Side-chain replacements in a minibinder against a DUF2290 protein

The target was a bacterial DUF2290 domain-containing protein, possibly a single domain of it.

Target sequence: MVSPLKIRQQLETLTADLIGLSLCDKQNFPSIKRFPNQITEVGLANVSDLSLVLKNISYDKIYAELEKSHAYNLKMIDGALIQLMYRYKDDSIETHRLAFFPSPTLEEFQNNPEIYLEDEIYADVSNKNVVPFPIRFDFDCRVDIAVPIEHPRSHLTLGQYKNCRIPVNSALTPHDFLCFLLRNFYNTAFQKYFNEITQFDDCFEDSLFGEEQIVSRIIIGKVV

Starting minibinder, 93 residues: SREEIVQLIYDKVMKRDDISPEDAIAIAQSIVQKAKNEMNKKAKDDKEKIKVKLKMIKLVRDVIKLLQKKYPNVLVGFSLDDNDVVLYFQYKD

The predicted pose of the binder on its target:
Amino acid sequence: MVSPLKIRQQLETLTADLIGLSLCDKQNFPSIKRFPNQITEVGLANVSDLSLVLKNISYDKIYAELEKSHAYNLKMIDGALIQLMYRYKDDSIETHRLAFFPSPTLEEFQNNPEIYLEDEIYADVSNKNVVPFPIRFDFDCRVDIAVPIEHPRSHLTLGQYKNCRIPVNSALTPHDFLCFLLRNFYNTAFQKYFNEITQFDDCFEDSLFGEEQIVSRIIIGKVV
Amino acid sequence: SREEIVQLIYDKVMKRDDISPEDAIAIAQSIVQKAKNEMNKKAKDDKEKIKVKLKMIKLVRDVIKLLQKKYPNVLVGFSLDDNDVVLYFQYKD
């Protein structure tokens, strides 16, 4: 069982690791907030839901609102905003929202590669053909929300596609999510500095419905 | 240079046994903001401003490592904008 305190520990440690690797230029360290009815939240409690629920507005406006309201745990060196929010009920995970909101423009990096490519950490964002799009790992285990295949307990959403819910085998720890982002979107830095990223063995239990064993799905492993 | 700025912060902060996290971070903040202001005065175009930004990220990283070493129960973070660099801290409790 991954406790709220372990989530905070991972977030604190991994945020410090990213600062030490020069991979972020703003951050908000996590806090634990306790509420009535045995509800505990870890991460940023004040998130603007406007940009996350309104799929009929442009991504540029969603990103701008998140940046303006400081609704992120991390702002990466390329402007990407990262949200990690966990909710527990009765000491068990109920929901999480783990989101990656890349900057809608990478023009500074793409137009000035001679400056940025002096450091390999910018290698993956200096390619002029990169098209940024948001990524979200949502978890919700409530029986009135989760539906086998149609609304998996844990799922991945790509872009702003209304019905994209790719089954995932479990909720993700901050380590699972941040390493996923680093491996895939900051790969050159990840390969170079992997040994300087703190490793965590914590994992959530398998949450797939039995019906989901026959469709395409994402498996989160312990080793990144 | 970055090494000279880090050494200045070390001399003013790390050698003092009784300095609080609040005071240490205020001293470090003042020094890094002054360094940023001086580098920005020399930046004549957008490319030089980018170079200042990259230098500041590395400087702040080294300063934070220094402060984090002195105060292991404190989390030290930063915010870097075009005009400002802010250091802040939070107790791990």

Every structure and every verdict on binding here is a prediction from a modelled interface, not a measurement.

Trial 1. K47H/K58M/G77F was predicted to bind far worse than the incumbent, the best design so far and at this point the starting one. Binder Lys47 and Lys58 had formed salt bridges with target Glu114 and Asp119, while binder Gly77 had only grazed the target. The variant could not be placed reliably, so no new contacts could be read and no single replacement blamed.

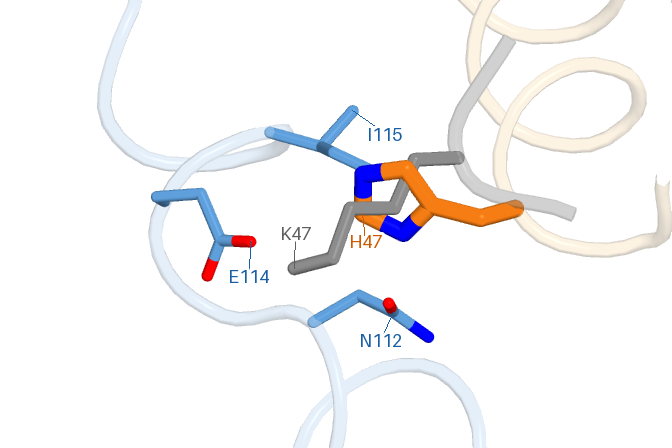
K47H near target Asn112, Glu114 and Ile115, with the old side chain in gray, the new one in orange and the target's residues in blue. The close-ups each come from a single predicted structure, whose polar contacts are dashed; some don't hold up in repeat predictions, and the text doesn't count them.

Trial 2. The F78S variant was expected to bind on par with the incumbent, which was retained. In the binder's first strand, Phe78 had rested against target Ile19, Asp25 and Gln27. Serine gave up that packing but kept the backbone hydrogen bond to Gln27, suggesting that the main chain mattered more here than the ring.

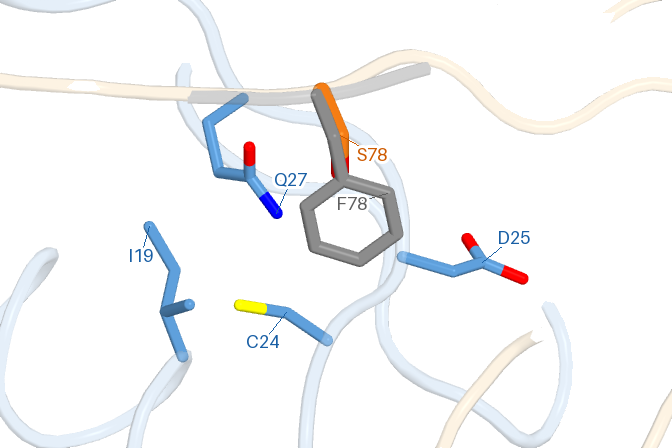
F78S with target Ile19, Cys24, Asp25 and Gln27.

Trial 3. I64L/D81M/K92Y gave a binder predicted to be far weaker than the incumbent. Leu64, in the binder's third helix, scarcely reached target Ile19, against which isoleucine had nestled. Binder Met81 could not keep the aspartate's salt bridge to target Lys26, and binder Phe78 lost its packing with target Gln27. Together these losses probably outweighed the new contact between binder Tyr92 and target Glu12.

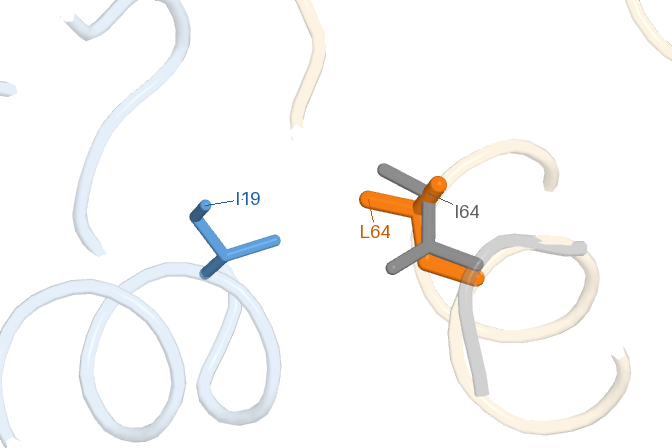
I64L beside target Ile19.

Trial 4. With L80H in place, the target was predicted to be engaged less well than by the incumbent. Binder Leu80 had made a backbone-to-backbone hydrogen bond with Asp25 in a target strand, whereas histidine only brushed that residue. The side chain thus seemed to influence whether the main chains could pair.

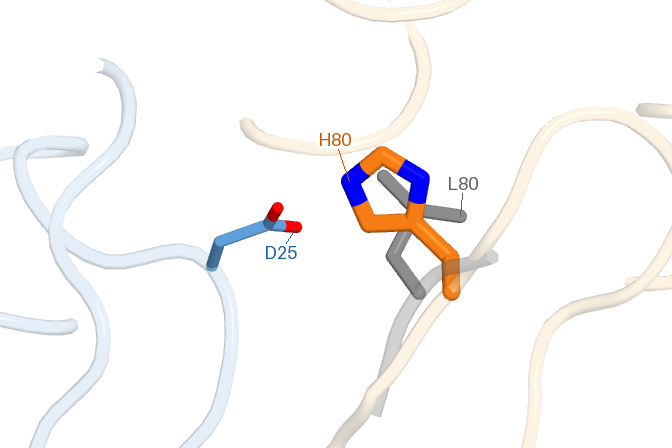
L80H beside target Asp25.

Trial 5. Against the incumbent, R61L/F78M/Q90D came out worse in predicted binding. Binder Leu61 still touched target Gly20 but lacked arginine's hydrogen bond to target Ser22, and binder Met78 kept its backbone bond with less packing. Binder Asp90 traded a hydrogen bond to the target Pro30 backbone for contact with Phe29. Binder Ile57 also left target Ser22, and binder Asp93 approached the like charge of target Glu12, so the cost could not be assigned to one change.

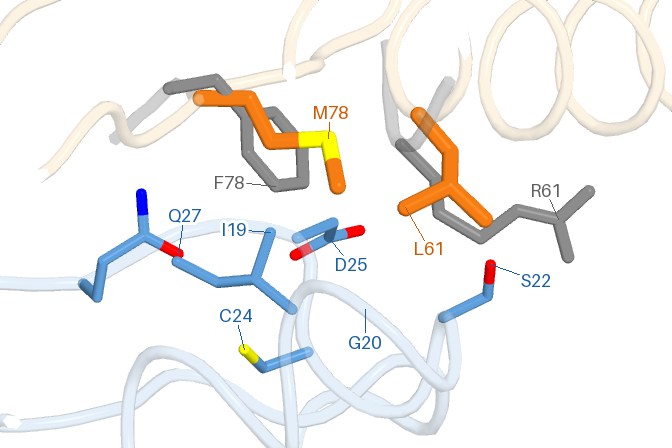
F78M and R61L with target Ile19, Gly20, Ser22, Asp25 and Gln27.

Trial 6. The R61H variant was expected to show weaker binding than the incumbent. In the binder's third helix, histidine stayed against target Gly20 and hydrogen-bonded to its backbone, but the bond to target Ser22 disappeared, as did binder Phe78's packing with target Gln27. Leucine had also lacked the Ser22 bond, which suggests that arginine's long, polar reach was useful.

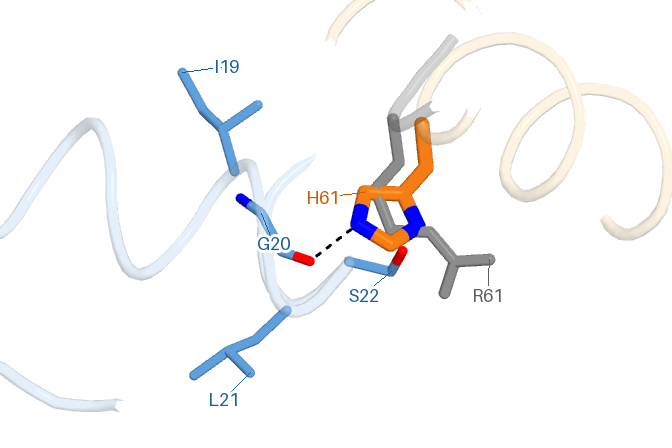
R61H with target Ile19, Gly20, Leu21 and Ser22.

Trial 7. F78D produced a binder predicted to be weaker than the incumbent. Like serine, aspartate kept only the backbone bond to target Gln27. This time, however, binder Leu80 lost its main-chain pairing with target Asp25, and binder Ile57 its contact with target Ser22. Since serine had been tolerated, the likelier trouble was a carboxylate near Asp25 rather than the missing ring.

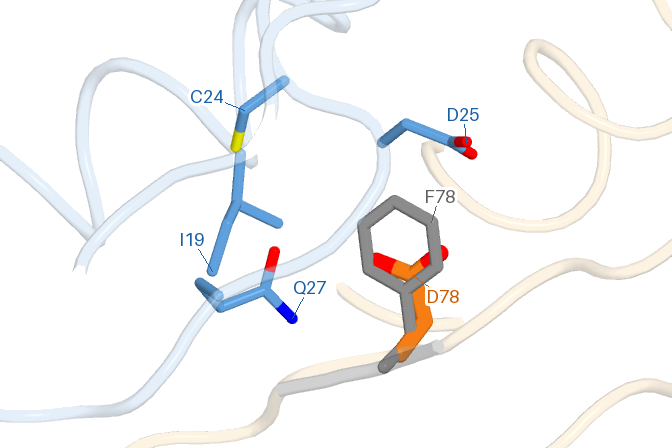
F78D with target Ile19, Cys24, Asp25 and Gln27.

Trial 8. With L54Y/R61L/K92R, predicted engagement of the target fell far below the incumbent's. In the binder's third helix, Leu54 had lain against target Tyr116 and Tyr122; tyrosine kept Tyr116, left Tyr122, met Phe109 and hydrogen-bonded to Glu108. Binder Leu61 again made no hydrogen bond to target Ser22, binder Arg92 found no lasting partner, and binder Ile64 came off target Ile19. The new contacts apparently did not repay these losses.

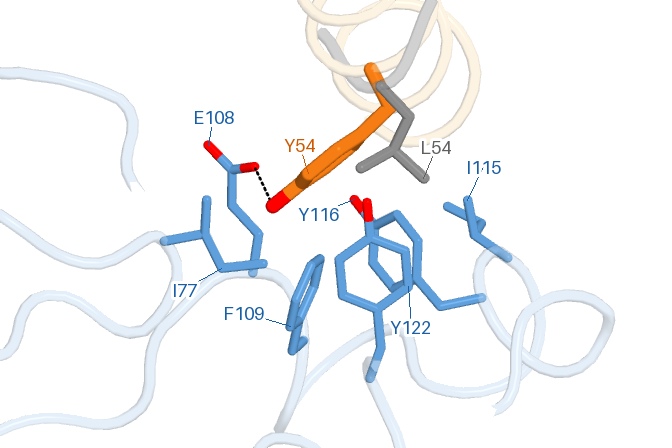
L54Y with target Glu108, Phe109, Tyr116 and Tyr122.

Trial 9. Set against the incumbent, K53R was predicted to bind better, and it became the new incumbent. Lys53, in the binder's third helix, had formed a salt bridge with target Glu108. Arginine kept it, added another to target Asp25 and hydrogen-bonded to the backbone of target Ile77. Its broad guanidinium group can serve several acceptors at once, which plausibly suited this acidic site.

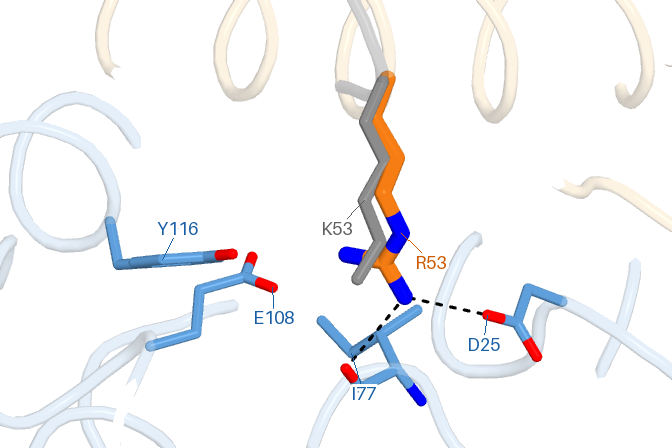
K53R with target Asp25, Ile77, Glu108 and Tyr116.

Trial 10. The I50D variant was expected to bind about as well as the incumbent and was not carried forward. Ile50, in the binder's third helix, had been surrounded by target Glu108, Asn112, Ile115 and Tyr116. Aspartate lost that packing and brought a like charge close to Glu108. The contacts do not explain why this cost so little.

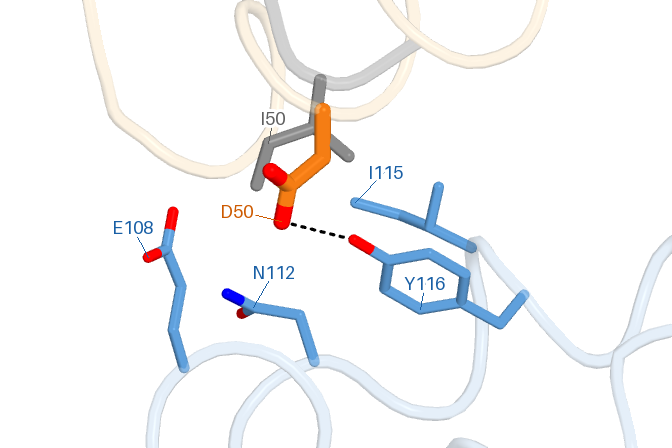
I50D with target Glu108, Asn112, Ile115 and Tyr116.

Trial 11. I50L/F78L/S79T gave a binder predicted to be far weaker than the incumbent. Binder Leu50 touched only target Glu108 and Ile115, binder Leu78 kept only its backbone bond, and binder Thr79 settled against target Lys26. Binder Arg53 lost its salt bridge to target Glu108. Packing at positions 50 and 78 had each been dispensable alone, so the contacts leave the size of this drop unclear.

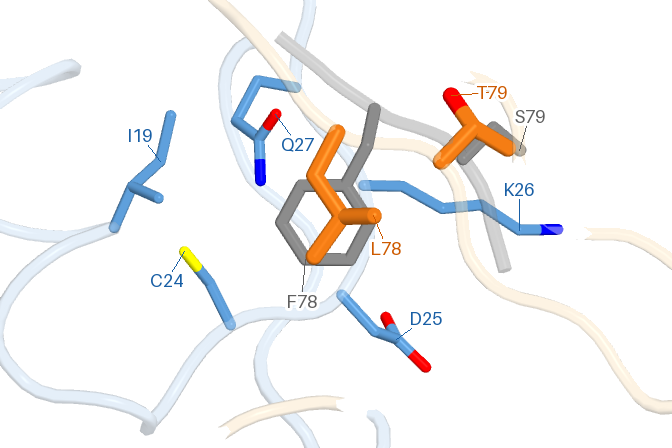
F78L and S79T with target Ile19, Asp25, Lys26 and Gln27.

Trial 12. With R53L/L75F/L80Q in place, the target was predicted to be engaged far less well than by the incumbent. Binder Leu53 lost arginine's whole polar network, a likely contributor though not tested alone. Binder Phe75 kept target Phe29 but exchanged Glu12 for Thr15 and Ala16. Binder Gln80 still paired with target Asp25 but lacked the backbone bond that leucine had made to target Lys26.

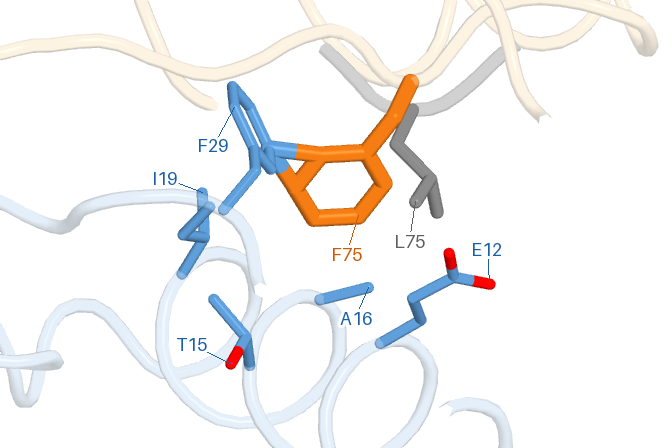
L75F with target Glu12, Thr15, Ala16, Ile19 and Phe29.

Trial 13. Compared with the incumbent, I57T was worse in predicted binding. Both side chains, projecting from the binder's third helix, lay against target Ser22, so the contacts alone do not account for the difference. The smaller, more polar threonine may simply have filled the space less well.

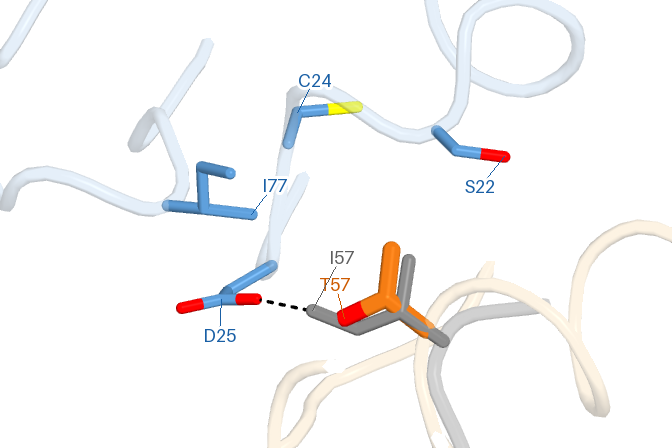
I57T with target Ser22, Cys24, Asp25 and Ile77.

Trial 14. The G77L variant was expected to bind more strongly than the incumbent, and took its place. Glycine in the binder's first strand had hardly touched the target, whereas leucine fitted against target Gln27, Asn28 and Phe29, presumably filling vacant space. Binder Gln90 exchanged its bond to the target Pro30 backbone for contact with Phe29. Phenylalanine at binder position 77 had appeared only with other replacements, so the size limit remained unknown.

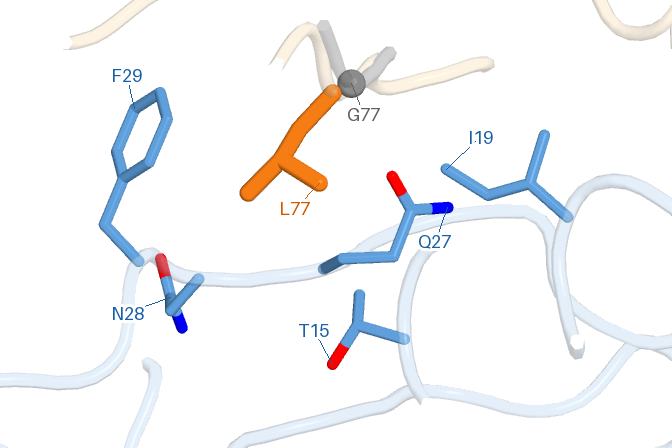
G77L with target Ile19, Gln27, Asn28 and Phe29.

Trial 15. L8E/I50E/S79F yielded a binder predicted to be stronger than the incumbent, and all three replacements were carried forward. Binder position 8 had no steady contact before or after. Binder Glu50 stayed against target Ile115 and Tyr116 and hydrogen-bonded to the latter. Binder Phe79 gave up serine's hydrogen bond to target Lys26 but spread across Lys26, Asn28 and His70. Binder Phe78 gained main-chain pairing with target Gln27, while binder Asp81 lost its salt bridge to target Lys26. No variant isolated the source of the gain.

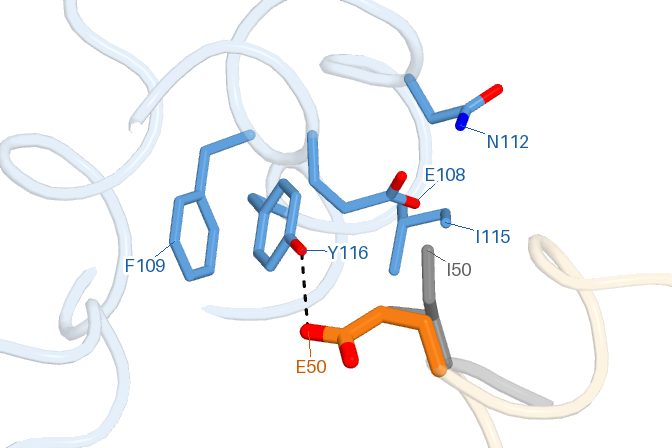
I50E with target Glu108, Asn112, Ile115 and Tyr116.

Trial 16. With L80V in place, predicted engagement of the target was poorer than the incumbent's. Valine kept the backbone pairing with target Asp25 but lost leucine's packing there and its backbone bond to target Lys26. Binder Phe78 lost its main-chain pairing with target Gln27, and binder Phe79 withdrew from target Asn28 and His70. As with histidine, replacing this leucine seemed to unsettle the strand.

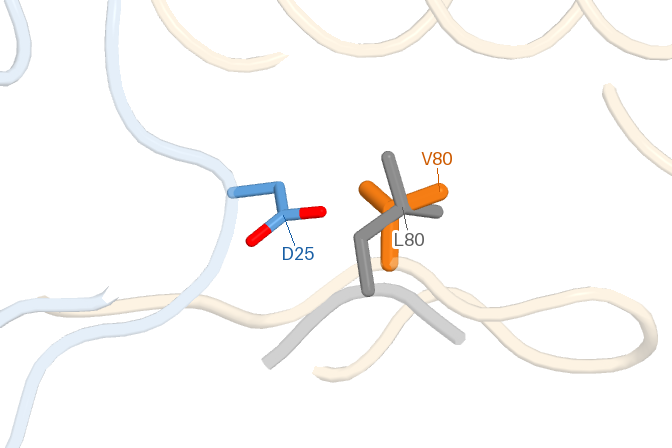
L80V beside target Asp25.

Trial 17. Against the incumbent, K47R was equivalent in predicted binding and was not kept. In the binder's third helix, arginine preserved lysine's salt bridge to target Glu114 and its contact with Ile115, though it no longer lay against Asn112. Binder Lys58 gained contact with target Tyr122, while binder Phe79 left target Asn28. Either basic side chain appeared to serve.

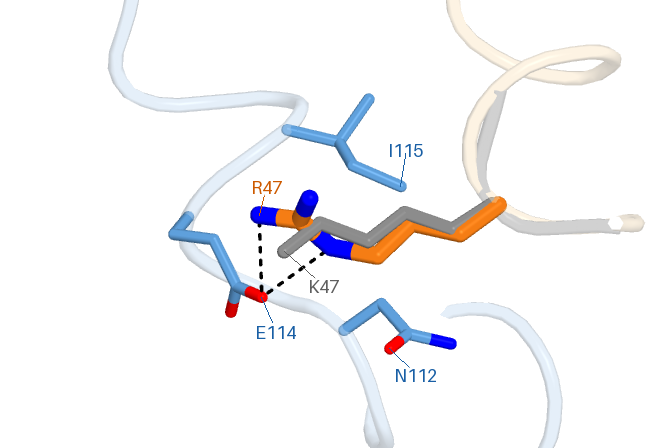
K47R with target Asn112, Glu114 and Ile115.

Trial 18. The L54F/K58E/V76M variant was expected to bind far more weakly than the incumbent. Binder Phe54 kept target Tyr116 and Tyr122 and added Ile77, and binder Met76, like valine, only skimmed target Ile19. Binder Glu58 hydrogen-bonded to target Tyr122 but turned the salt bridge with Asp119 into a like-charge encounter, and binder Glu50 lost its packing with target Tyr116. The charge reversal is a plausible cause, but was not isolated.

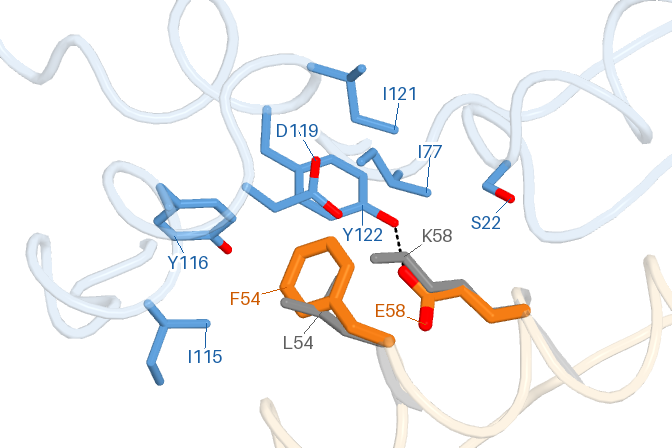
L54F and K58E with target Ile77, Tyr116, Asp119 and Tyr122.

The best design was the incumbent from trial 15, carrying L8E/I50E/K53R/G77L/S79F. It was predicted to bind far better than the start, with a confidently modelled interface.

Final sequence: SREEIVQEIYDKVMKRDDISPEDAIAIAQSIVQKAKNEMNKKAKDDKEKEKVRLKMIKLVRDVIKLLQKKYPNVLVLFFLDDNDVVLYFQYKD

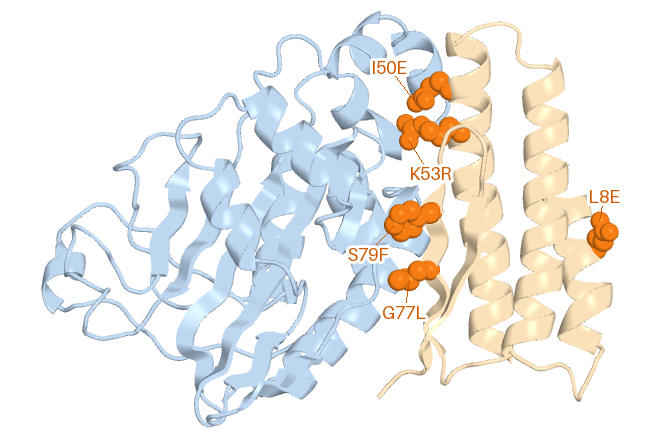
The final complex, with the target in pale blue, the binder in pale orange and the side chains that differ from the start as orange spheres.

The predictions favor a binder that meets this target with a strand and a helix. The strand should pair its backbone with target Asp25 to Gln27, with leucine at binder position 80 and a leucine at 77 reaching target Phe29. Binder position 78 tolerated serine as well as phenylalanine, and Phe79 covered target Lys26, Asn28 and His70, although it was only tried in combination.

On the helix, the predictions favor basic side chains facing the target's acids: arginine at binder position 53 for Asp25, lysine or arginine at 47 for Glu114 and, less certainly, lysine at 58 for Asp119. Binder Arg61 was preferred beside target Gly20 and Ser22, and binder Ile57 beside Ser22. Binder Leu54 and Ile64 supplied nonpolar contact with the target's tyrosines and Ile19 respectively, while position 50 accepted an acid. The changes to avoid, on these predictions, are aspartate at binder position 78, histidine or valine at 80, threonine at 57, histidine at 61 and probably any loss of positive charge at 53 or 58.